The starting design is an antibody Fv that sits across a helix and the neighbouring loops and strand of its target, a bacterial pyruvate:ferredoxin oxidoreductase core domain-containing protein. Every structure and binding outcome here is a computer prediction, with nothing measured in an assay.

Target: MQEGGLEKHNLVLQKKYARIESREQRWEGLFAKDAEVILVAYGTMSRIARSAIRRLRAKGRNVGLIRPITLWPFPRKIFERVKSVGSRVKFLVVEMSYGQMLEDVLLAVNGKFPVEFLGRAGGGIPGEDEIIEKVTKGY

Starting design: VH: EVQLQQSGAELVRPGALVKLSCKASGFTNNNYLVHWVKQRPEQGLEWIGWIFLYIGNTIYDPRFRGKASITADTSSNTAYLQLSSLTSEDAAVYYCATLALSSDTRKLYWGQGTTLTVSA VL: DIQMTQSPSSLFASLGGKVTITCKASQDVNKYLAWFQHKPGKGPRLLIHYASNLQPGIPSRFSGSGSGRDYSFSISNLEPEDIATYYCLQSYSPYTFGGGTKLEIK

Co-folded model of the target and the binder:
């Protein structure tokens, strides 16, 4: 059994580097370097997303998280780092709002990678199972 | 440069249905949103919703659910706004808009507007 | 739903003068507030985002300020091309425009 499936050493290290590289852009990354799918979520949705990632990784899926801490300025720099890897990666934006973060992610990615969305459609907020289904079906 | 070209003015009867169009040019892919906005002189501007061209997802302001339906044809880079069960309150100018980068700066692009008149 | 109360609904001002327009939100919008200029026959033009950040290419005689629920927008050294209707927009949850301010210059 892998101790701590969501290894906190990568989280702590990525937070430290984010603060060093940009004083005004703040974010947190989790398993983002090797991910096939990177969830983008903040606030309450980031907690639900972390739970979904734990379950997906237990099934052998390489899923990561980018958690913006500041929405203004939006932390575009972390998305630029993903662009340099050269692997096939897809983003899934998960938010309770009406696509405000989706728009910022689309601009930051600038057409280099697929971006999908799971948000407030039909009045509900995304749940853990809904995230898992979206990743499993769409990937 | 991104440009949005909207369809011409419409004159329709109450209870009818109308479909307005917004053709985008200057994009190299479908990774953008098209927003629809309603403008009445006494009510100002109201956001209706958006469509994400890549997937076809839509989101609506709750006030426009059941009234507005947003669709797209990705082969022609055209978004549509369909309005049903028209009343005098639907008479307005309708704009489409998109957010895109211009020289690494975010810029909001607007169509020229489409005037909808509803009369018996 | 966040309501935006924009004041005044119309303004008359002299060339070279200064005007100030205010928007009050029904709840805190955390500076997610923009100002637009709208002229007939054209789409709205974004002037200011995040309460005070001037868009590239917009003259510095336009300015914005505020936080929380209370925001203001000013135009100094008024020019004839400033004749327009001005709107605020909150983008905190989800999108709500103010009622607009029609500016006329005498």
């Amino acid at each position: 059994m892998q101790e701590g499936g969501l290894e906190k050493h990568n989280l702590v290290l990525q937070k430290k580097y984010a603060r060093i590289e940009s004083r005004e852009q703040r974010w947190e990354g989790l398993f983002a370097k090797d991910a096939e799918v990177i969830l983008v979520a903040y606030g309450t949705m980031s907690r639900i997303a972390r739970s979904a990632i734990r379950r997906l990784r237990a099934k052998g899926r390489n899923v990561g998280l980018i958690r913006p801490i500041t929405l203004w300025p939006f932390p575009r720099k972390i998305f630029e780092r993903v662009k340099s890897v050269g692997s096939r990666v897809k983003f899934l934006v998960v938010e309770m709002s009406y696509g405000q973060m989706l728009e910022d992610v689309l601009l930051a990615v600038n057409g280099k990678f697929p971006v999908e969305f799971l948000g407030r459609a039909g009045g509900g907020i995304p749940g853990e199972d809904e995230i898992i289904e979206k990743v499993t079906k769409g990937y | 440069e991104v440009q949005l070209q909207q369809s011409g003015a419409e004159l329709v009867r109450p209870g009818a249905l109308v479909k307005l169009s917004c053709k985008a040019s200057g994009f190299t892919n479908n990774n953008y949103l098209v927003h629809w906005v309603k403008q009445r002189p006494e009510q100002g501007l109201e956001w209706i919703g958006w469509i994400f061209l890549y997937i076809g997802n839509t989101i609506y302001d709750p006030r426009f659910r059941g009234k507005a339906s947003i669709t797209a044809d990705t082969s022609s880079n055209t978004a549509y706004l369909q309005l049903s069960s028209l009343t005098s309150e639907d008479a307005a100018v309708y704009y489409c808009a998109t957010l895109a980068l211009s020289s690494d700066t975010r810029k909001l692009y607007w169509g020229q507007g489409t005037t909808l008149t509803v009369s018996a | 739903d966040i309501q935006m109360t924009q004041s005044p609904s119309s303004l008359f001002a002299s060339l070279g003068g200064k005007v100030t327009i205010t928007c009050k939100a029904s709840q805190d919008v955390n500076k997610y507030l923009a100002w637009f200029q709208h002229k007939p026959g054209k789409g709205p033009r974004l002037l200011i985002h995040y309460a005070s950040n001037l868009q590239p290419g917009i003259p510095s005689r336009f300015s914005g300020s505020g936080s929380g629920r209370d925001y203001s927008f000013s135009i100094s050294n008024l020019e004839p091309e400033d004749i327009a209707t001005y709107y605020c927009l909150q983008s905190y949850s989800p999108y709500t425009f103010g009622g607009g301010t029609k500016l006329e210059i005498k």

Numbering runs sequentially along each chain, without an antibody numbering scheme. Heavy W50, F52 and I59 cover a largely hydrophobic target patch of Y98, L102, L106, V115 and F117, while heavy H35 hydrogen bonds to target E103. The light chain meets target W72 with CDR-L2, and Y98 and Q100 with CDR-L3. Each step mutates the current lead, the best design so far, and is judged against it.

Is predicted binding enhanced by light Y32P/Y50T, which replaces tyrosines resting on target L71 and W72, respectively? No, it is essentially unaltered, and the starting design stays. Both smaller residues touch W72. Light P94 loses its backbone hydrogen bond to target Q100, while light Y95 gains a bond to E103, so the changes may cancel.

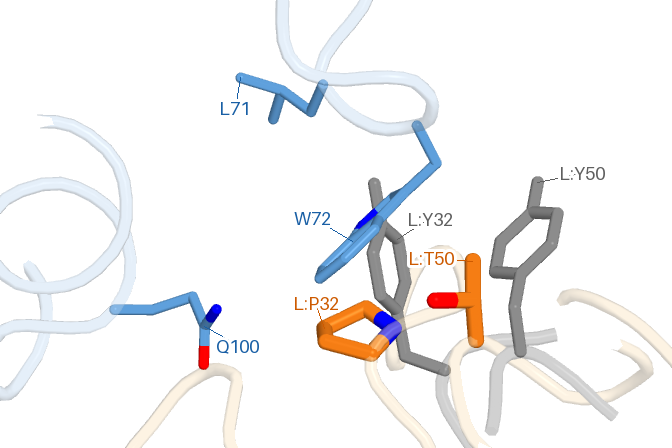
Light Y32P/Y50T near target L71, W72 and Q100, with old side chains gray, new ones orange and target residues blue. In every panel, a dashed line is a polar contact in that particular model; a bond that most other predictions lack is treated as absent in the text.

Heavy S102 has no steady contact, heavy R106 pairs with target D104 and touches L107, and light N53 meets W72. Does heavy S102L/R106K with light N53F model as stronger, weaker or unchanged? Stronger, and it becomes the current lead. The leucine stays unengaged and the lysine keeps the arginine's contacts. The phenylalanine touches both target Y17 and W72, and the backbone of light L54 and Q55 now bonds to target N10, Q14 and Y17. An aromatic ring drawing in this second helix is a plausible cause, though no mutation is tested alone.

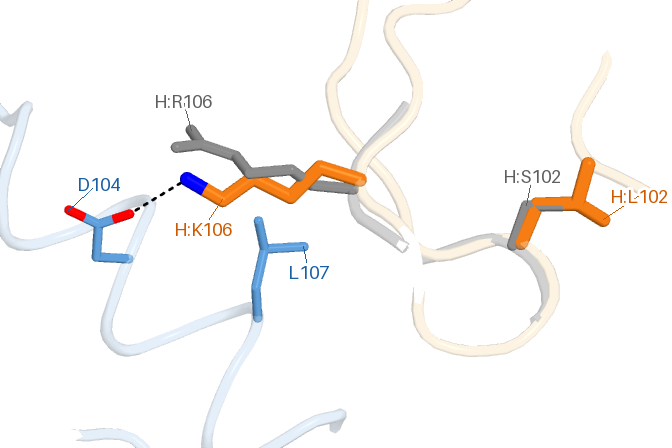
Heavy R106K and S102L with target D104 and L107, the old binder laid onto the new pose.

Light S91 bonds to target Q100 through its backbone. Is light S91E predicted to improve on the current lead? No, it is a step backward. That bond survives, but light Q55 loses its bond to target N10. A negative charge may be unwelcome in this region, near the target's acidic E103 and D104.

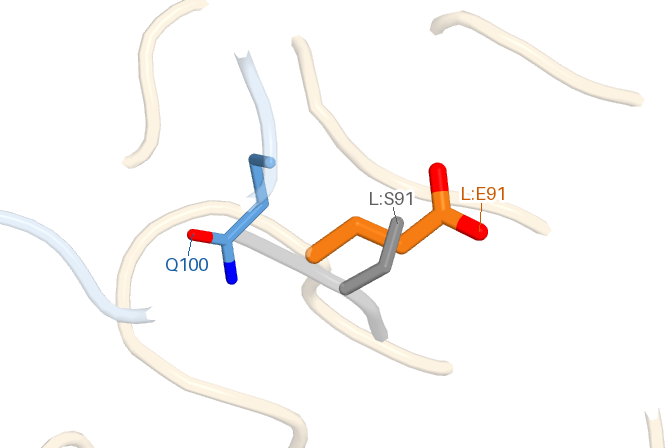
Light S91E beside target Q100.

Heavy N31 touches target L106, and heavy K106 holds D104 and L107. Does heavy N31I/K106M enhance modelled binding? No, it is greatly diminished. The isoleucine finds no steady partner, the methionine keeps L107 without the salt bridge, and heavy Y54 and I55 leave target P114 and E116. Both sites may prefer polar side chains, but their effects cannot be separated.

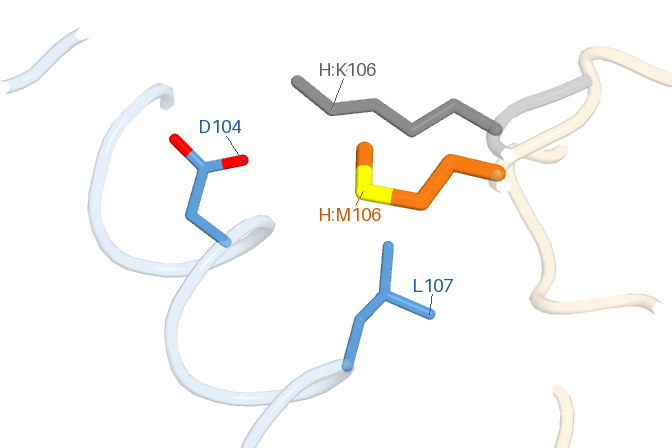
Heavy K106M with target D104 and L107.

Heavy I59 lies against target Y98 and F117. Where does the prediction put heavy I59L: stronger, weaker or no change? Weaker. Leucine keeps Y98 but loses F117, and light Q55 loses its bond to target N10. The two side chains are isomers, so the position of the branch probably matters for reaching both rings.

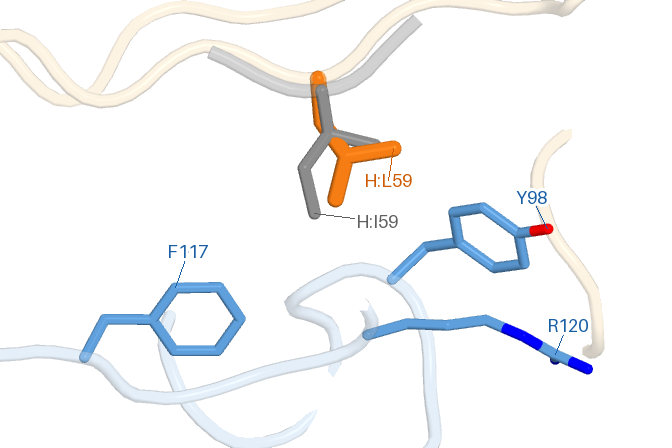
Heavy I59L among target Y98, F117 and R120.

Heavy Y54 rests on target P114, light H49 grazes W72, and light S93 skims Y98 and Q100. Would heavy Y54F with light H49K/S93R be a predicted improvement? No, it is a big step backward. The phenylalanine disengages, the lysine meets W72, and the arginine only brushes target M96 and Q100. Heavy L99 and K106 both lose target L107, and the D104 salt bridge goes. The two long, positive side chains may be displacing CDR-H3.

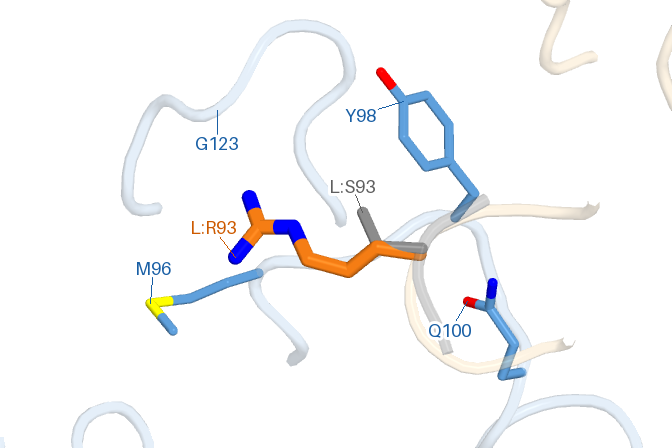
Light S93R near target M96, Y98, Q100 and G123.

Light P56 touches target Q14, while light Y95 lies against Q100 and bonds to E103. Is computed binding enhanced by light P56Q/Y95H? No, it is diminished. Glutamine keeps Q14, but histidine makes no steady contact. It may be too short to do the tyrosine's job, although losing proline's rigidity could also hurt.

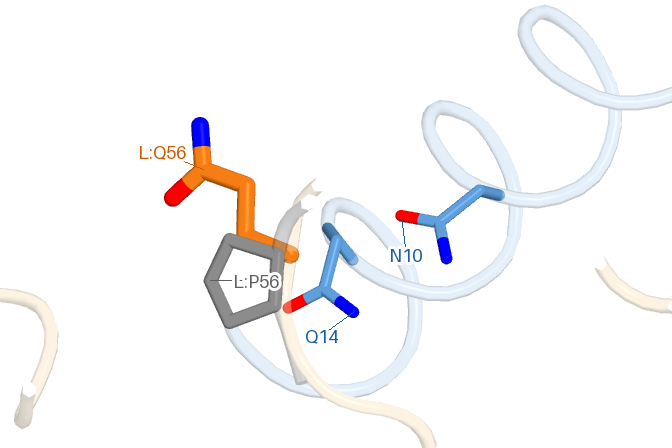
Light P56Q with target N10 and Q14.

Heavy W50 bonds to the target Y98 backbone and covers Y98, G99, L102 and F117. Heavy K106 holds target D104 and L107, and light P94 meets Y98 and Q100. Is heavy W50I/K106W with light P94E predicted to be stronger, weaker or the same? Much weaker, with no reliable placement on the target and thus no contacts to read. Isoleucine has neither tryptophan's broad ring nor its side-chain hydrogen bond donor, which makes it a suspect, but any of the three could contribute.

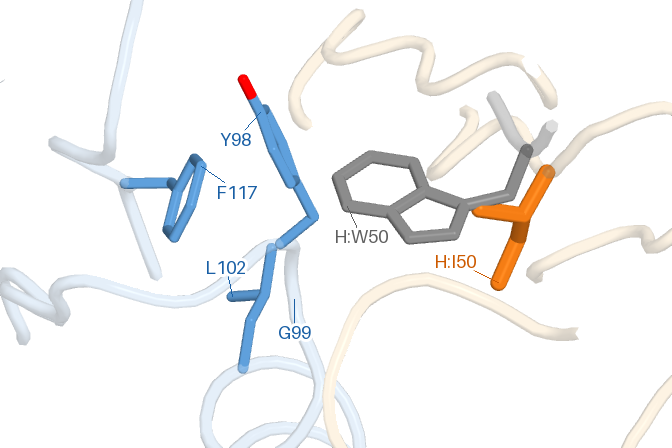
Heavy W50I with target Y98, G99, L102 and F117.

Heavy T28 has no steady contact with the target. Is heavy T28P expected to beat the current lead? No, they are roughly equal. Proline is also unengaged, and heavy Y54 slips off target P114 at no apparent cost.

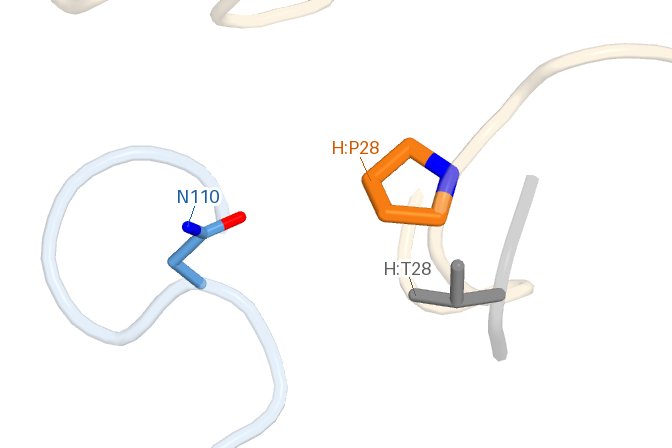
Heavy T28P near target N110.

Does heavy Y54P, which removes the ring resting on target P114, enhance predicted binding? No, it is essentially unaltered. The proline makes no steady contact and heavy F52 loses target L102, yet the design holds up, suggesting that this tyrosine contributes little.

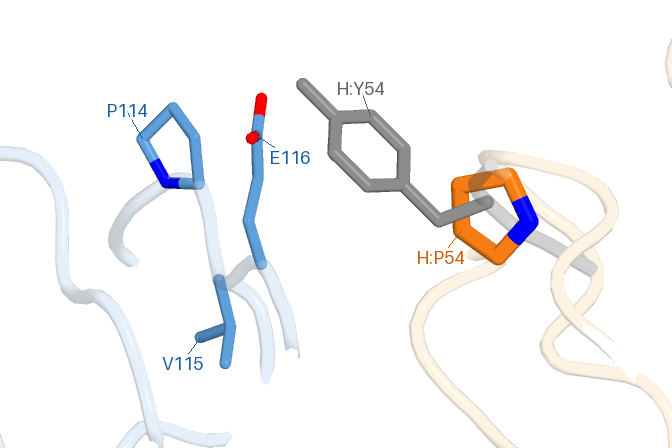
Heavy Y54P beside target P114, V115 and E116.

Heavy F52 sits against target L102, L106 and V115, and light Y92 grazes Q100. Does heavy F52Y with light Y92N model as stronger, weaker or no change? No change. The new tyrosine keeps the packing and bonds to the target V115 backbone, while the asparagine's backbone bonds to Q100. Light P94 and Y95 lose their Q100 contacts, perhaps offsetting the gains.

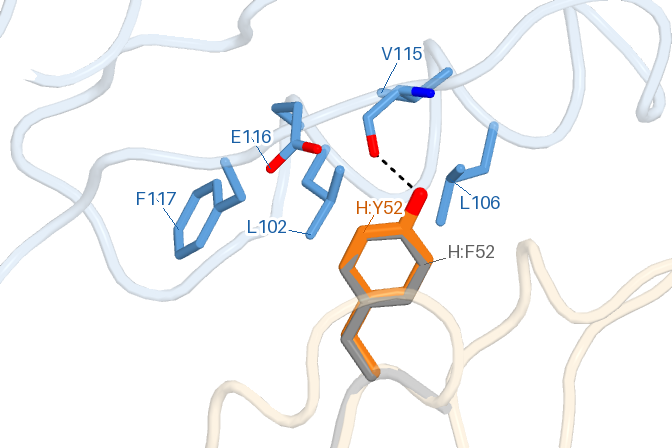
Heavy F52Y with target L102, L106, V115, E116 and F117.

Heavy A100 just brushes target L107, and light S91 has its backbone bond to Q100. Is heavy A100Y with light S91N a predicted improvement? Yes, and both mutations are carried forward. Their own contacts stay the same, leaving the gain largely unexplained. Heavy N29 now reaches target G111, while heavy Y54 leaves P114 and heavy K106 loses its salt bridge to D104, so that charge pair appears dispensable.

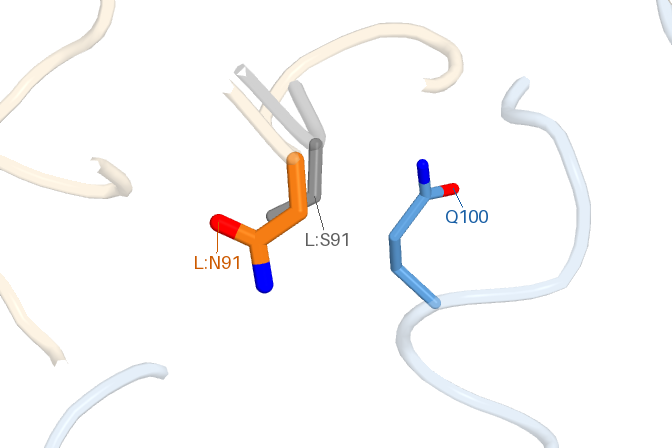
Light S91N beside target Q100.

Heavy N31 touches target L106. Is modelled binding enhanced by heavy N31Q? Yes, enhanced, and this becomes the current lead. Glutamine hydrogen bonds to the backbone of target F113 and V115 and lies against P114, which heavy Y54 also regains. The extra methylene probably brings the amide within reach of backbone groups that the earlier isoleucine's side chain could not bond to.

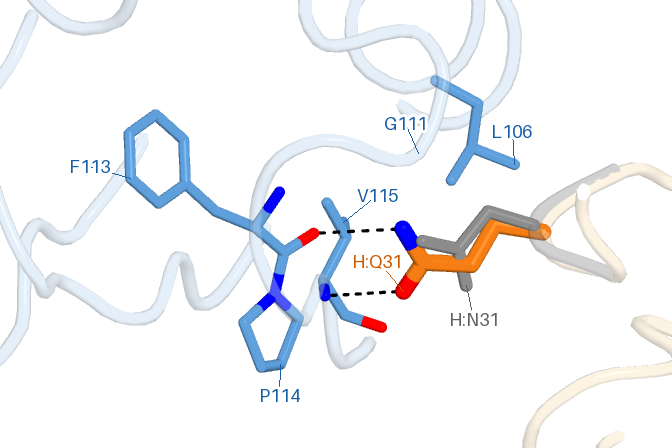
Heavy N31Q among target L106, G111, F113, P114 and V115.

Heavy L33 rests against target E103 and L106, and light F53 against Y17 and W72. Is heavy L33V with light F53Y computed to be stronger, weaker or unchanged? Weaker. Tyrosine keeps both aromatic partners, but valine loses L106, heavy W50 loses target G99, and heavy L99 loses E103. The shorter side chain probably loosens the central packing, though the added hydroxyl may share the blame.

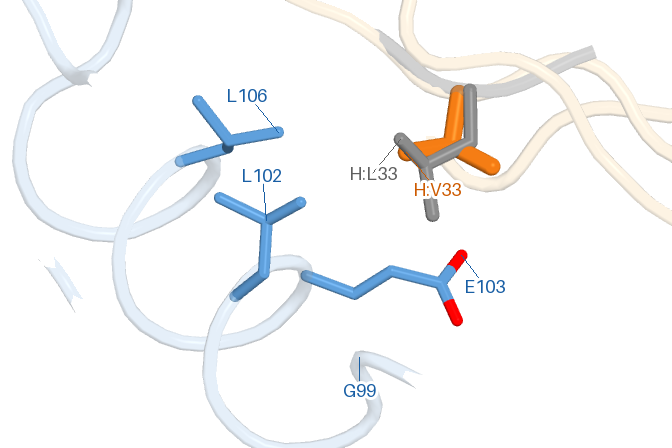
Heavy L33V with target G99, L102, E103 and L106.

Heavy Y32 grazes target L106, and heavy I59 spans Y98 and F117. Is heavy Y32R/I59L predicted to improve on the current lead? No, it falls far behind. Leucine again loses F117, this time touching target A121, and arginine only skims L107 and N110. Heavy Q31 also stops resting on target P114. The drop exceeds that of I59L alone, so arginine may add harm, although the lead has changed since then.

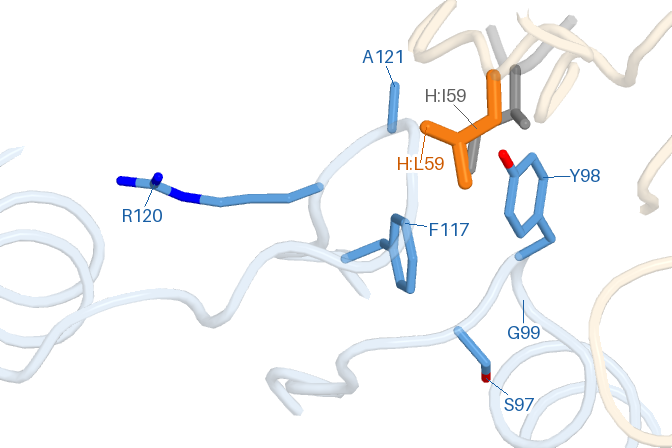
Heavy I59L among target S97, Y98, G99, F117, R120 and A121.

Heavy I55 lies against target E116. Does heavy I55E enhance predicted binding? No, it is essentially unaltered. Glutamate gains a salt bridge to target K134 and a bond to the F117 backbone, but it sits close to the like charge of E116. Attraction and repulsion may balance.

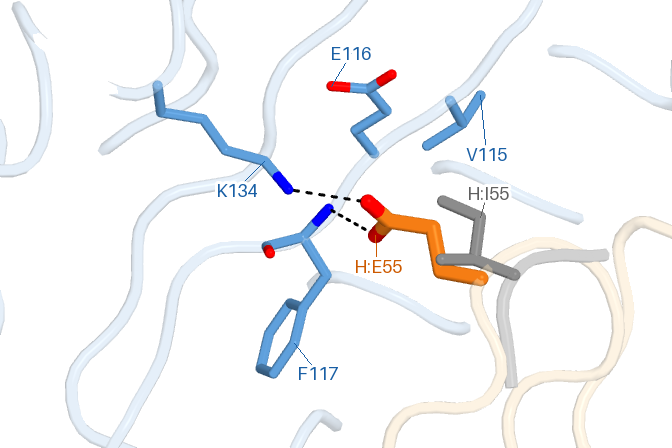
Heavy I55E with target V115, E116, F117 and K134.

Light S93 skims target Y98 and Q100. Does light S93N come out stronger, weaker or unchanged in the model? Unchanged. Asparagine settles against Y98, apparently adding too little to matter, and the current lead stays.

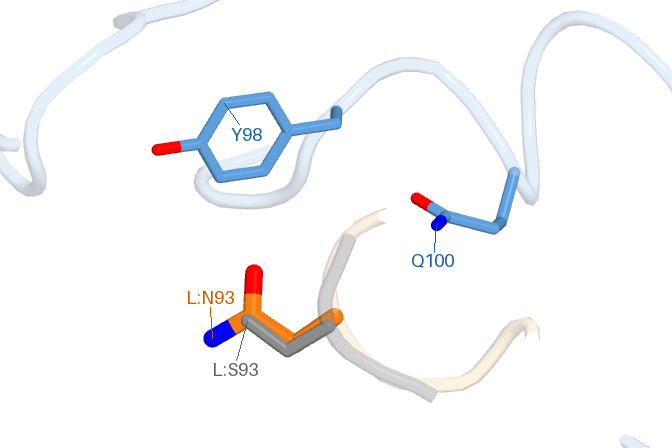
Light S93N near target Y98 and Q100.

The best design overall carries heavy N31Q/A100Y/S102L/R106K and light N53F/S91N. It is predicted to bind far better than the start, with a confidently modelled interface.

Final design: VH: EVQLQQSGAELVRPGALVKLSCKASGFTNNQYLVHWVKQRPEQGLEWIGWIFLYIGNTIYDPRFRGKASITADTSSNTAYLQLSSLTSEDAAVYYCATLYLLSDTKKLYWGQGTTLTVSA VL: DIQMTQSPSSLFASLGGKVTITCKASQDVNKYLAWFQHKPGKGPRLLIHYASFLQPGIPSRFSGSGSGRDYSFSISNLEPEDIATYYCLQNYSPYTFGGGTKLEIK

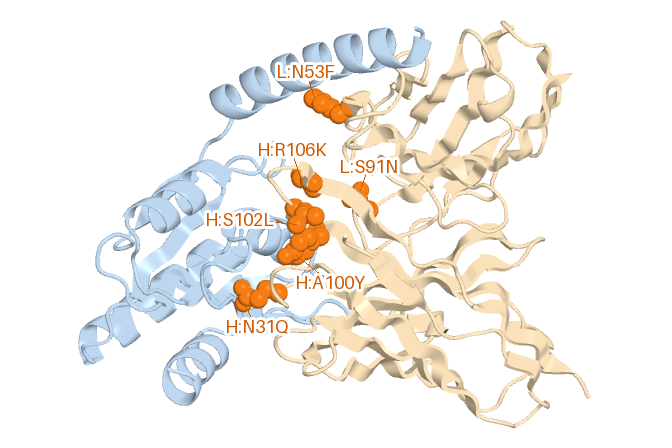
The whole final complex, with the target pale blue, the binder pale orange and side chains that differ from the start as orange spheres.

For this target, the predictions favor a closely fitted hydrophobic core: heavy W50, an aromatic ring at heavy 52, heavy L33 against target L106, and heavy I59 reaching both Y98 and F117. Polar contacts surround it, with heavy H35 bonding to target E103 and light CDR-L3 holding Q100. The clearest single gain is glutamine at heavy 31, long enough to bond to the target backbone at F113 and V115. An aromatic residue at light 53, against target Y17 and W72, accompanies a wider light-chain footprint, though its own share is untested.

Heavy 28, 54 and 55 and light 93 each tolerate a substitution, and extra hydrogen bonds or salt bridges do not reliably help. The predictions argue against leucine at heavy 59 and glutamate at light 91. On the weaker evidence of combined mutations, they also discourage shrinking heavy L33, heavy W50 or light Y95, putting hydrophobic residues at heavy 31 or 106, and adding long, positive side chains at heavy 32 or light 49 and 93.